A tyrosine on the C-terminal tail of the target, a four helix bundle protein from Bacteroidota, sits against both chains of the starting antibody Fv. The rest of the site is mostly helical, with acidic, aromatic and aliphatic side chains. Every structure and binding effect here is computed rather than measured.

Target sequence: MSVYSKNFKHQLIWQKSLELVQEIYALTRQLDITKQKNLITQLRNNVDALHSNIALSLIKIYSNSYNDIILQSLDLCDNLRAQILLLLKDQYITEIIANDKLEKINTIYQALYELLKEKNLPYAN

Starting design: VH: DVKLQESGGGSVKLGGSLKLSCVVSGFIDFPGDESWVRQTPEKRLELVAVIDDDGDNKYYPDNVKGRFTISRDNAENTLYLQMSSLKSEDTALYYCARSSHVGPVFKYWGQGTSVTVSS VL: DIQLTQSPASLAVSLGQRATISCRASQSLKKDERSVLHWYQHKPGQPPKLLIKYANKLLSGVPARFSGSGSGTDFTLNIHPVEEEDTATYYCQHTKDFPVTFGGGTKLEIK

Computed backbone of the complex, before any changes:
Amino acid sequence: MSVYSKNFKHQLIWQKSLELVQEIYALTRQLDITKQKNLITQLRNNVDALHSNIALSLIKIYSNSYNDIILQSLDLCDNLRAQILLLLKDQYITEIIANDKLEKINTIYQALYELLKEKNLPYAN
Amino acid sequence: DVKLQESGGGSVKLGGSLKLSCVVSGFIDFPGDESWVRQTPEKRLELVAVIDDDGDNKYYPDNVKGRFTISRDNAENTLYLQMSSLKSEDTALYYCARSSHVGPVFKYWGQGTSVTVSS
Amino acid sequence: DIQLTQSPASLAVSLGQRATISCRASQSLKKDERSVLHWYQHKPGQPPKLLIKYANKLLSGVPARFSGSGSGTDFTLNIHPVEEEDTATYYCQHTKDFPVTFGGGTKLEIK
Repeated sequence: MSVYSKNFKHQLIWQKSLELVQEIYALTRQLDITKQKNLITQLRNNVDALHSNIALSLIKIYSNSYNDIILQSLDLCDNLRAQILLLLKDQYITEIIANDKLEKINTIYQALYELLKEKNLPYAN
Repeated sequence: DVKLQESGGGSVKLGGSLKLSCVVSGFIDFPGDESWVRQTPEKRLELVAVIDDDGDNKYYPDNVKGRFTISRDNAENTLYLQMSSLKSEDTALYYCARSSHVGPVFKYWGQGTSVTVSS
Repeated sequence: DIQLTQSPASLAVSLGQRATISCRASQSLKKDERSVLHWYQHKPGQPPKLLIKYANKLLSGVPARFSGSGSGTDFTLNIHPVEEEDTATYYCQHTKDFPVTFGGGTKLEIK
């Protein structure tokens, strides 16, 4: 894959992660802070870390730490999904809102996963 | 979160065949690796097969290679295990499992389907 | 293939005390600056549950009384304080190379 193609992919993922930051903050502003303070904080911290890690992955694209940064970003997506599902389970958000956020998280996840697969060979059979 | 449901287990004679299925629900898409893992009567856990998200890459340990085939239908969110030339050592509780990263760290598991191979 | 040897094979621990479970690998489990050793809990009648990935990273929803440590070839799962619901078999698993393999399991009983 050319340097231009890989840089374009990172910029696209970065833009989607920025949009996700904005949406998570908008969502969490609607939640009851007295009952959900820990989850609101976790959601905001995780989405901020995700956005920062995606930017860092571009800077570190040739570094030995690149794979670790992508793996951490995939973990942050997993945590965000789990947190959205907790909000749904406890009925603080609707299924429509939850599915919308899960789709956006999954889009970023899939794009990050493909970057990791390109660096790591698939299973040999 | 993600729910996996196995089916197709049962009793089968030595040399027989059986096809297991695993339906995945609670996901919008199929963005991870799927695996079959079995628990033997001795309570050992063993990898049986792995398939990647688009089905292009598969892995089988030597003891099932050539006898078992993993496949997936992403339109139906279903994972399959075709077992042939079954041996007594294939008797086990078969789980489908899903990982979210390259490499099989099994975050999501089904309830298992039992396979008994008898003479 | 990489062998994982768990010890002890079984242990009984009084409620509220510490359970210590060991996993030893036949070769180093370091990959890309990570220890690719993971811990599962398996209760009868339930599927296995991933507790810890990459030696010491607790999954969301796993109680803080579970912890993992170790590097290279020697790894430890600690449960403190032990609760009644911790009665299970615990497995370590590596993802260094294919085939990924599991330890033989450690059965924990309370009492």

H: and L: mark the binder's heavy and light chains, and unprefixed residues belong to the target. Numbering is sequential along each chain. The starting design is the first lead.

## Step 1: H:50, H:101

The swaps are H:Val50→Ile + H:His101→Met. The valine rests on the tail tyrosine, Tyr123, while the histidine lies against Leu71 and Leu74 and hydrogen-bonds to Asp75.

Predicted binding is down against the current lead, which stays. The variant has no reliable placement on the target, so its contacts are unknown. Methionine cannot replace the histidine's hydrogen bond, which may contribute.

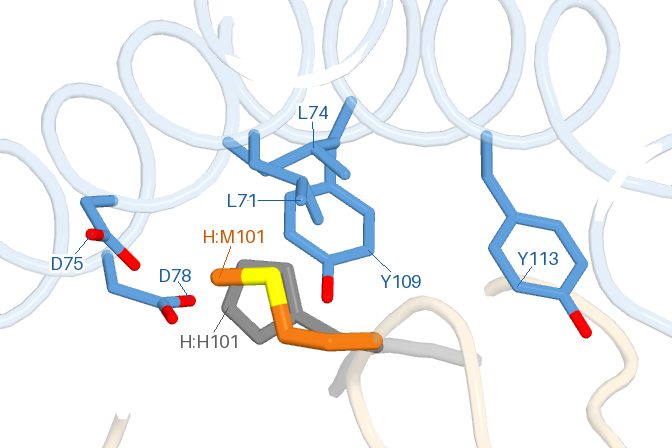
H:His101→Met near Leu71, Leu74 and Asp75, with the old side chain gray, the new one orange and target residues blue. Only one of the repeated predictions is pictured each time, with dashes for its possible hydrogen bonds; a bond that most other predictions lack is treated as absent in the text.

## Step 2: H:28, H:31, L:53

Next is H:Ile28→Lys + H:Pro31→Asp + L:Lys53→His. The isoleucine touches Leu102 and Glu103, the proline touches Tyr109 and Gln110, and the lysine pairs with Asp75.

Relative to the current lead, the predicted interaction is much weaker, and the swaps are dropped. The pose is again uncertain. Putting charges at two nonpolar packing positions is a plausible cost.

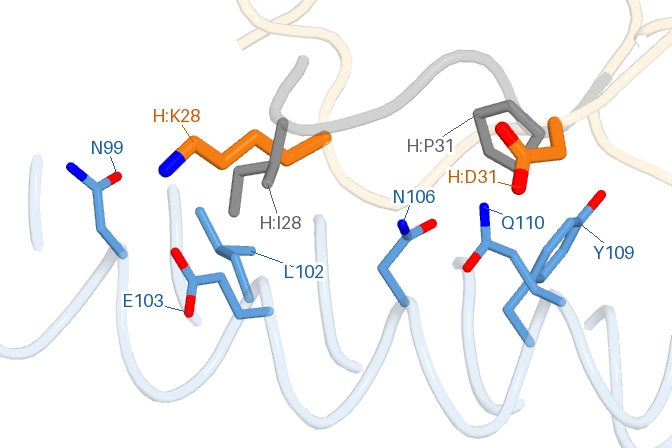
H:Pro31→Asp and H:Ile28→Lys, laid onto the earlier pose near Leu102, Glu103, Tyr109 and Gln110.

## Step 3: H:53, H:57

This step makes H:Asp53→Pro + H:Asn57→Arg. The aspartate forms a salt bridge with Lys117 but sits close to the like-charged Glu114. The asparagine leans on Tyr123.

What the pair does is boost predicted binding sharply, and it becomes the current lead. H:Pro53 packs against Tyr113. H:Arg57 hydrogen-bonds to the Lys117 backbone and lies along Lys117 and Tyr123, while H:His101 gains a hydrogen bond to Tyr109. Relief of charge repulsion and arginine's longer reach could both help.

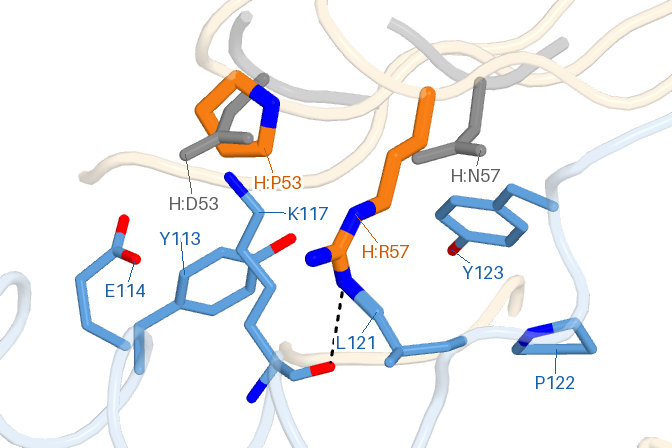
H:Asn57→Arg and H:Asp53→Pro with Tyr113, Glu114, Lys117 and Tyr123.

## Step 4: H:32, H:53, L:98

The set is H:Gly32→Gln + H:Pro53→Asn + L:Phe98→Tyr. The glycine grazes Tyr113, the proline packs against it, and the phenylalanine contacts Pro122 and Tyr123.

Predicted binding is up against the current lead, and all three swaps carry forward. H:Gln32 rests on Tyr109 and hydrogen-bonds to it. H:Asn53 keeps the Tyr113 contact and bonds to Lys117, apparently recovering a polar partner without aspartate's charge. L:Tyr98 meets Leu121.

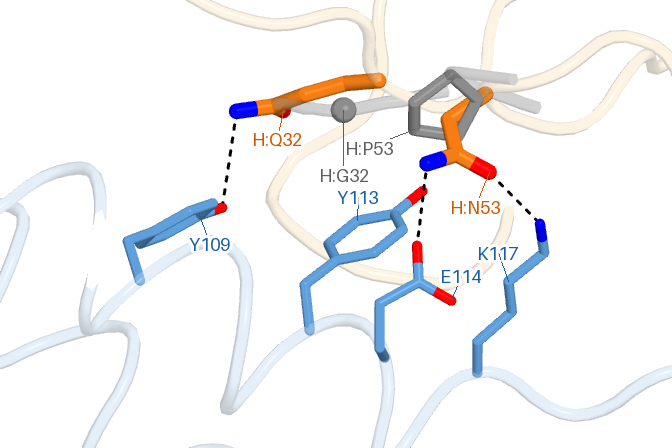
H:Pro53→Asn and H:Gly32→Gln with Tyr109, Tyr113, Glu114 and Lys117.

## Step 5: H:56, H:101, L:54

Here the swaps are H:Asp56→Gln + H:His101→Lys + L:Tyr54→Trp. The aspartate has no lasting contact, and the tyrosine only brushes Leu71. The histidine touches Leu71, Leu74, Asp75 and Tyr109, hydrogen-bonding to the last two.

The modelled interaction comes out much weaker, so the current lead holds. H:Gln56 makes a backbone hydrogen bond with Asn125 and L:Trp54 packs against Leu71, but H:Lys101 lies over by Tyr113 and Leu116. A flexible amine probably cannot reproduce the ring's combination of packing and bonding.

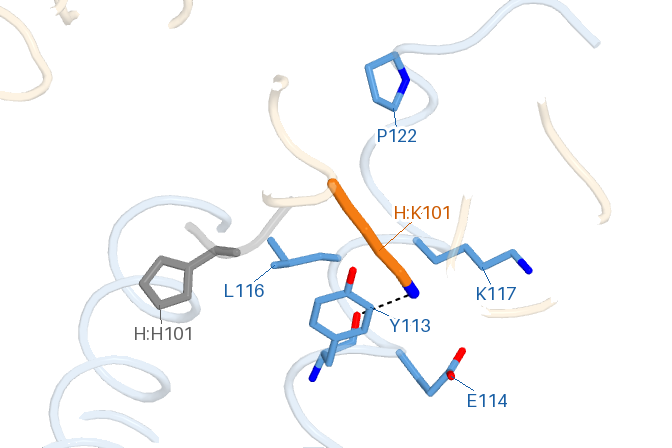
H:His101→Lys near Tyr113 and Leu116, with the old binder laid onto the new pose.

## Step 6: H:30, H:52, L:33

This step combines H:Phe30→Leu + H:Asp52→Met + L:Glu33→Tyr. The phenylalanine covers Asn106, Tyr109 and Gln110, the aspartate pairs with Lys117, and the glutamate has a backbone hydrogen bond with Asp68.

The combination cuts predicted binding heavily and is set aside. H:Leu30 no longer reaches Gln110, H:Met52 just skims Leu121, and L:Tyr33 rests on Asn64. Lys117 loses both that salt bridge and its bond to H:Asn53, a likely part of the cost.

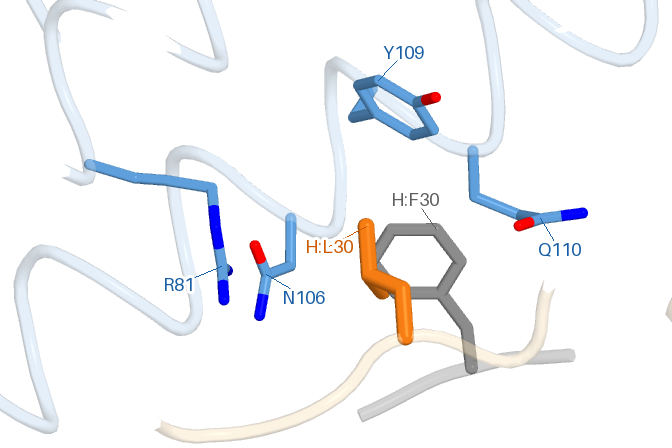
H:Phe30→Leu with Asn106, Tyr109 and Gln110.

## Step 7: H:53, H:57, L:36

Next comes H:Asn53→Asp + H:Arg57→Asn + L:Val36→Asp, restoring two starting residues. The asparagine contacts Tyr113 and Lys117. In this lead the arginine packs against Leu121 and bonds to its backbone. The valine has no stable partner.

Predicted binding is down, and the current lead stays. H:Asp53 hardly meets Tyr113, H:Asn57 touches Pro122 without a hydrogen bond, and L:Asp36 finds no partner. This fits step 3, though it still does not separate the two heavy-chain positions.

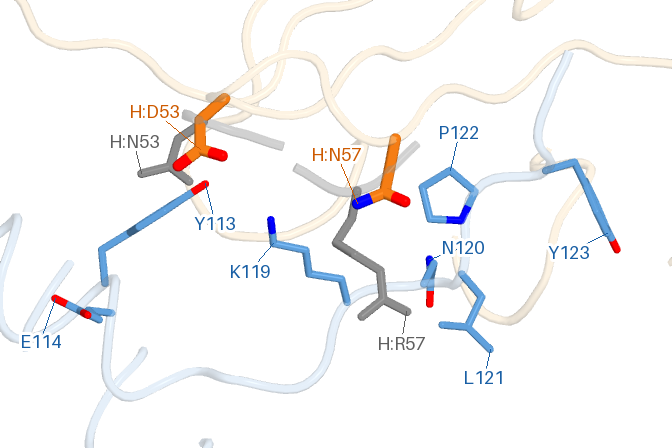
H:Arg57→Asn and H:Asn53→Asp with Tyr113, Glu114, Leu121 and Pro122.

## Step 8: H:32, H:56, L:33, L:56

The swaps are H:Gln32→Leu + H:Asp56→Ser + L:Glu33→Leu + L:Asn56→Ser. The glutamine bonds to Tyr109 and the glutamate has its backbone bond with Asp68. Neither residue 56 holds a contact.

Relative to the current lead, the predicted interaction is stronger, and all four are kept. H:Leu32 spans Tyr109 and Tyr113, L:Leu33 packs against Asn64 and Ser65, and H:Asn53 gains hydrogen bonds to Tyr113. H:Ser56 grazes Lys117, while L:Ser56 stays clear. Added packing and two fewer negative charges near an acid-rich site may share the credit.

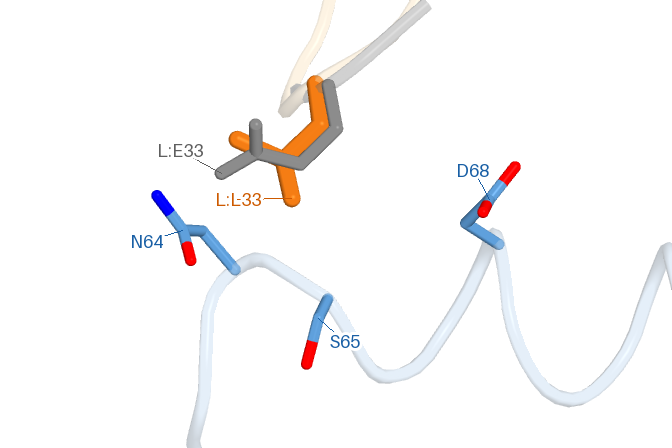
L:Glu33→Leu with Asn64, Ser65 and Asp68.

## Step 9: H:30, H:32, H:54, H:57

This set is H:Phe30→Val + H:Leu32→Met + H:Asp54→Glu + H:Arg57→Lys. The first two residues share Tyr109, and the aspartate pairs with Lys117. The arginine now bonds to the Lys117 backbone and lies on Tyr123.

What these swaps do is reduce predicted binding, so none is kept. H:Met32 still spans both tyrosines, but H:Val30 touches only Gln110 and H:Lys57 only Leu121. H:Glu54 keeps the salt bridge yet approaches Glu114, possibly adding repulsion to the lost packing.

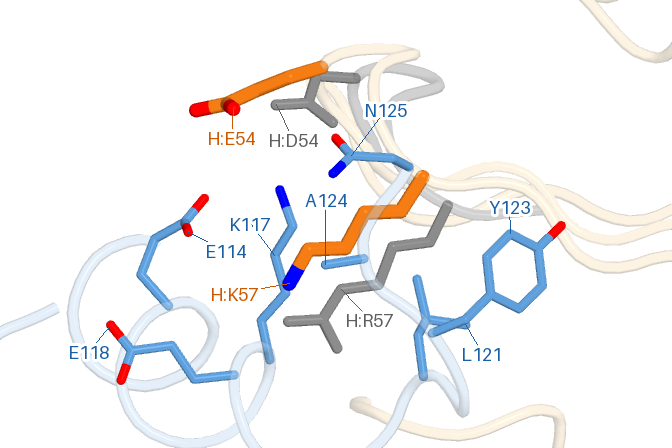
H:Arg57→Lys and H:Asp54→Glu with Glu114, Lys117, Leu121 and Tyr123.

## Step 10: H:28, H:57, L:32, L:33

Next is H:Ile28→Trp + H:Arg57→Gly + L:Asp32→Asn + L:Leu33→Trp. The isoleucine rests on Leu102, the arginine links Lys117 and Tyr123, the aspartate bonds to Asn67, and the leucine covers Asn64 and Ser65.

Predicted binding is far down against the current lead, which stands. H:Trp28 shifts to Arg81 and Asn106, and L:Trp33 packs and bonds with Asn64. H:Gly57 and L:Asn32 make only glancing contacts. The added bulk seemingly cannot repay the lost hydrogen bonds.

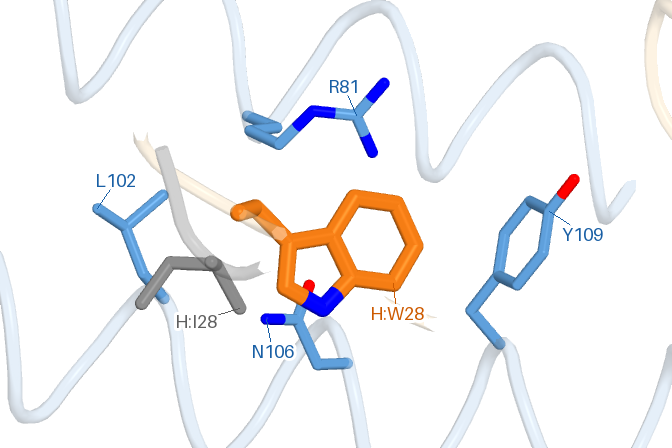
H:Ile28→Trp with Arg81, Leu102, Asn106 and Tyr109.

## Step 11: L:53, L:95

The pair is L:Lys53→Ser + L:Thr95→Lys. The lysine forms a salt bridge with Asp75, and the threonine brushes Leu121.

The modelled interaction is about as strong as before, and the current lead is retained. Neither new residue holds a contact. The salt bridge looks dispensable, although a new backbone bond from H:Ser100 to Tyr109 could mask its loss.

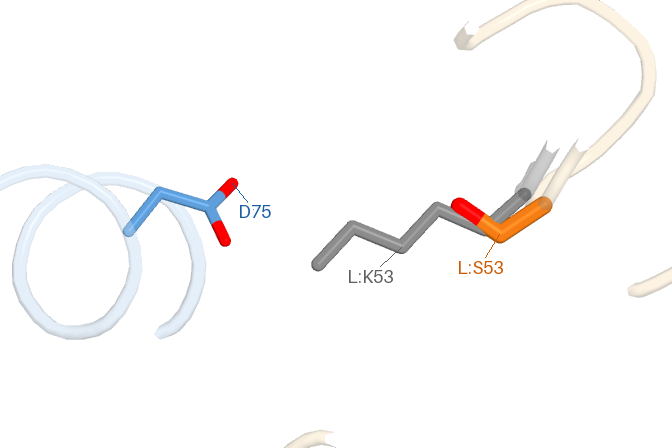
L:Lys53→Ser with Asp75.

## Step 12: H:57, H:107

This step makes H:Arg57→Lys + H:Lys107→Tyr. The arginine engages the Lys117 backbone and Tyr123, while the lysine pairs with Asp78.

Together they reduce predicted binding greatly and are discarded. H:Lys57 keeps Tyr123 but lacks the backbone bond. H:Tyr107 packs and hydrogen-bonds with Asp78, without a charge to match it. H:Leu32 and H:Asp33 also stop packing on Tyr113, suggesting that the disturbance spreads.

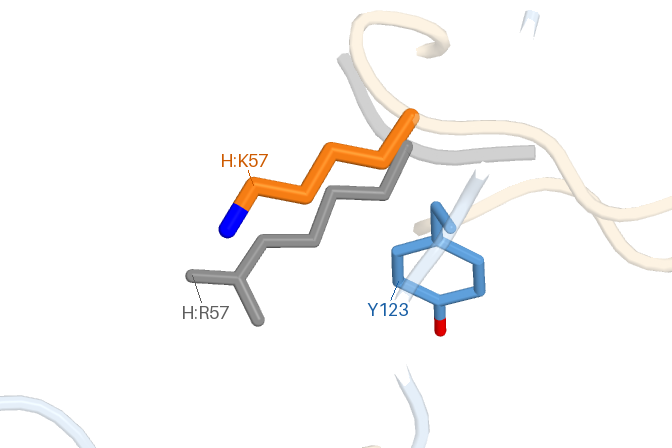
H:Arg57→Lys near Tyr123, with the old binder laid onto the new pose.

## Step 13: H:29, H:32, H:100

The swaps are H:Asp29→Trp + H:Leu32→Gln + H:Ser100→Asp. The aspartate has no steady partner, the leucine spans Tyr109 and Tyr113, and the serine grazes Tyr109.

Predicted binding is roughly flat, so the current lead stays. H:Trp29 finds no contact, and H:Gln32 trades packing for a hydrogen bond to Tyr109. H:Asp100 sits near Asp75 and Asp78, and the contacts do not explain why these like charges bring no net penalty.

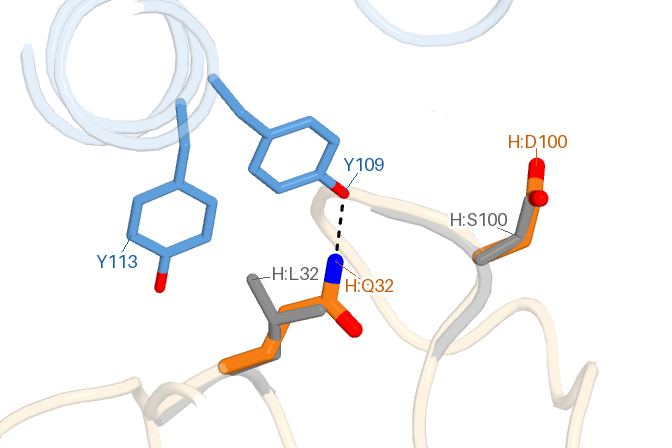
H:Leu32→Gln and H:Ser100→Asp with Tyr109 and Tyr113.

## Step 14: H:58, H:101

Next is H:Lys58→Leu + H:His101→Thr. The lysine touches Asn125 and shares a backbone-to-backbone bond with Ala124. The histidine sits among Leu71, Leu74, Asp75 and Tyr109.

Relative to the current lead, the predicted interaction is weaker, and both swaps are dropped. H:Leu58 keeps Asn125 but loses the backbone bond. H:Thr101 only skims the two leucines and Tyr109, and is probably too short to fill the space.

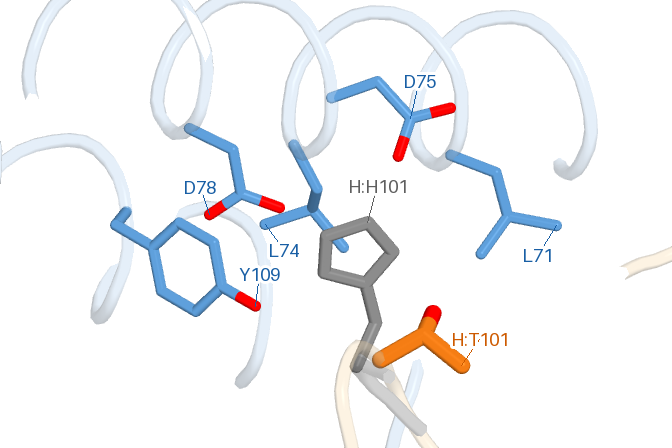
H:His101→Thr with Leu71, Leu74, Asp75 and Tyr109.

## Step 15: H:27, H:30, H:56, H:103

The set is H:Phe27→Tyr + H:Phe30→Leu + H:Ser56→Thr + H:Gly103→Ala. H:Phe27 lies on Leu85 and Leu102, and H:Phe30 on Asn106, Tyr109 and Gln110. The serine brushes Lys117, and the glycine brushes Asn120 and Tyr123.

The effect is to lower predicted binding, leaving the current lead in place. H:Tyr27 adds a hydrogen bond to Asn99, H:Thr56 changes little, and H:Ala103 holds no contact. H:Leu30 again misses Gln110 and H:Asn53 loses its Tyr113 bonds, which may outweigh the gain.

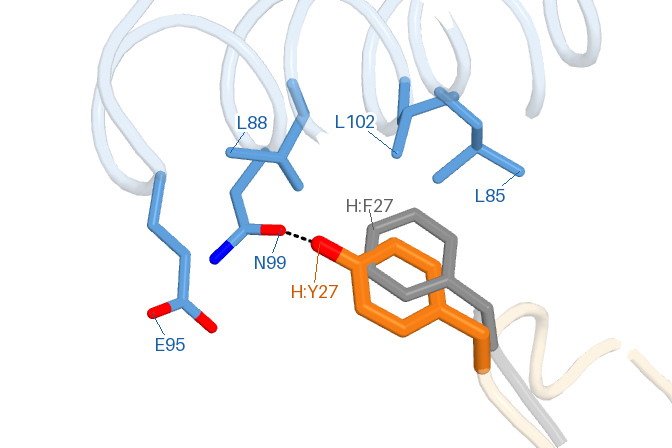
H:Phe27→Tyr with Leu85, Asn99 and Leu102.

## Step 16: H:101, L:34, L:54

Here the swaps are H:His101→Phe + L:Arg34→Lys + L:Tyr54→Val. The histidine bonds to Asp75 and Tyr109, the arginine lies against Asp68 and Leu71, and the tyrosine grazes Leu71.

Predicted binding is far down against the current lead, and the set is rejected. L:Lys34 forms a salt bridge with Asp68, but it and L:Val54 both leave Leu71. H:Phe101 is displaced, just brushing Ala124. A ring without hydrogen-bonding nitrogens appears insufficient here.

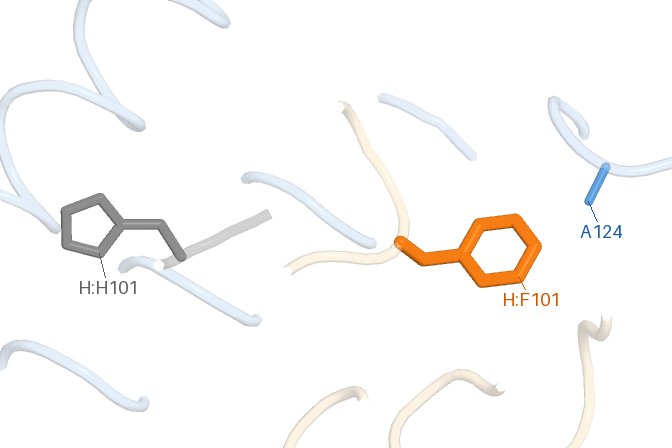
H:His101→Phe near Ala124, with the old binder laid onto the new pose.

## What the target wants

The best design is the step 8 lead, which builds on steps 3 and 4. It has a confidently modelled interface and is predicted to bind far better than the start.

Final design: VH: DVKLQESGGGSVKLGGSLKLSCVVSGFIDFPLDESWVRQTPEKRLELVAVIDNDGSRKYYPDNVKGRFTISRDNAENTLYLQMSSLKSEDTALYYCARSSHVGPVFKYWGQGTSVTVSS VL: DIQLTQSPASLAVSLGQRATISCRASQSLKKDLRSVLHWYQHKPGQPPKLLIKYASKLLSGVPARFSGSGSGTDFTLNIHPVEEEDTATYYCQHTKDYPVTFGGGTKLEIK

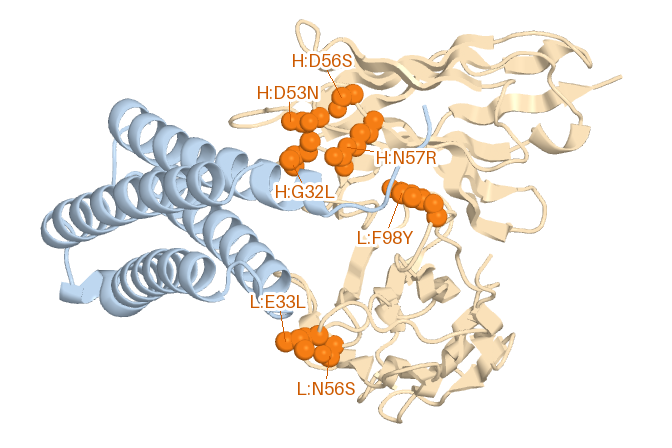
The final complex, with the target pale blue, the binder pale orange and side chains that differ from the start as orange spheres.

Since the swaps always come in groups, each preference is an inference. The predictions favor histidine at H:101, where it packs against Leu71 and Leu74 while bonding to Asp75 and Tyr109. They also favor arginine at H:57, linking the Lys117 backbone to Tyr123. Every variant that replaces either has weaker predicted binding.

Along Tyr109 and Tyr113, the models prefer phenylalanine at H:30 and leucine or glutamine at H:32. Lys117 suits aspartates at H:52 and H:54, with neutral asparagine at H:53, beside Glu114. Asp78 pairs with lysine at H:107. Around the edges, the favored design places H:Phe27 and H:Ile28 on Leu102, L:Leu33 on Asn64 and Ser65, and L:Tyr98 on the tail.

The predictions argue against bringing an acid closer to Glu114, shrinking H:30, putting charges at H:28 and H:31, or giving up the salt bridges at H:52 and H:107.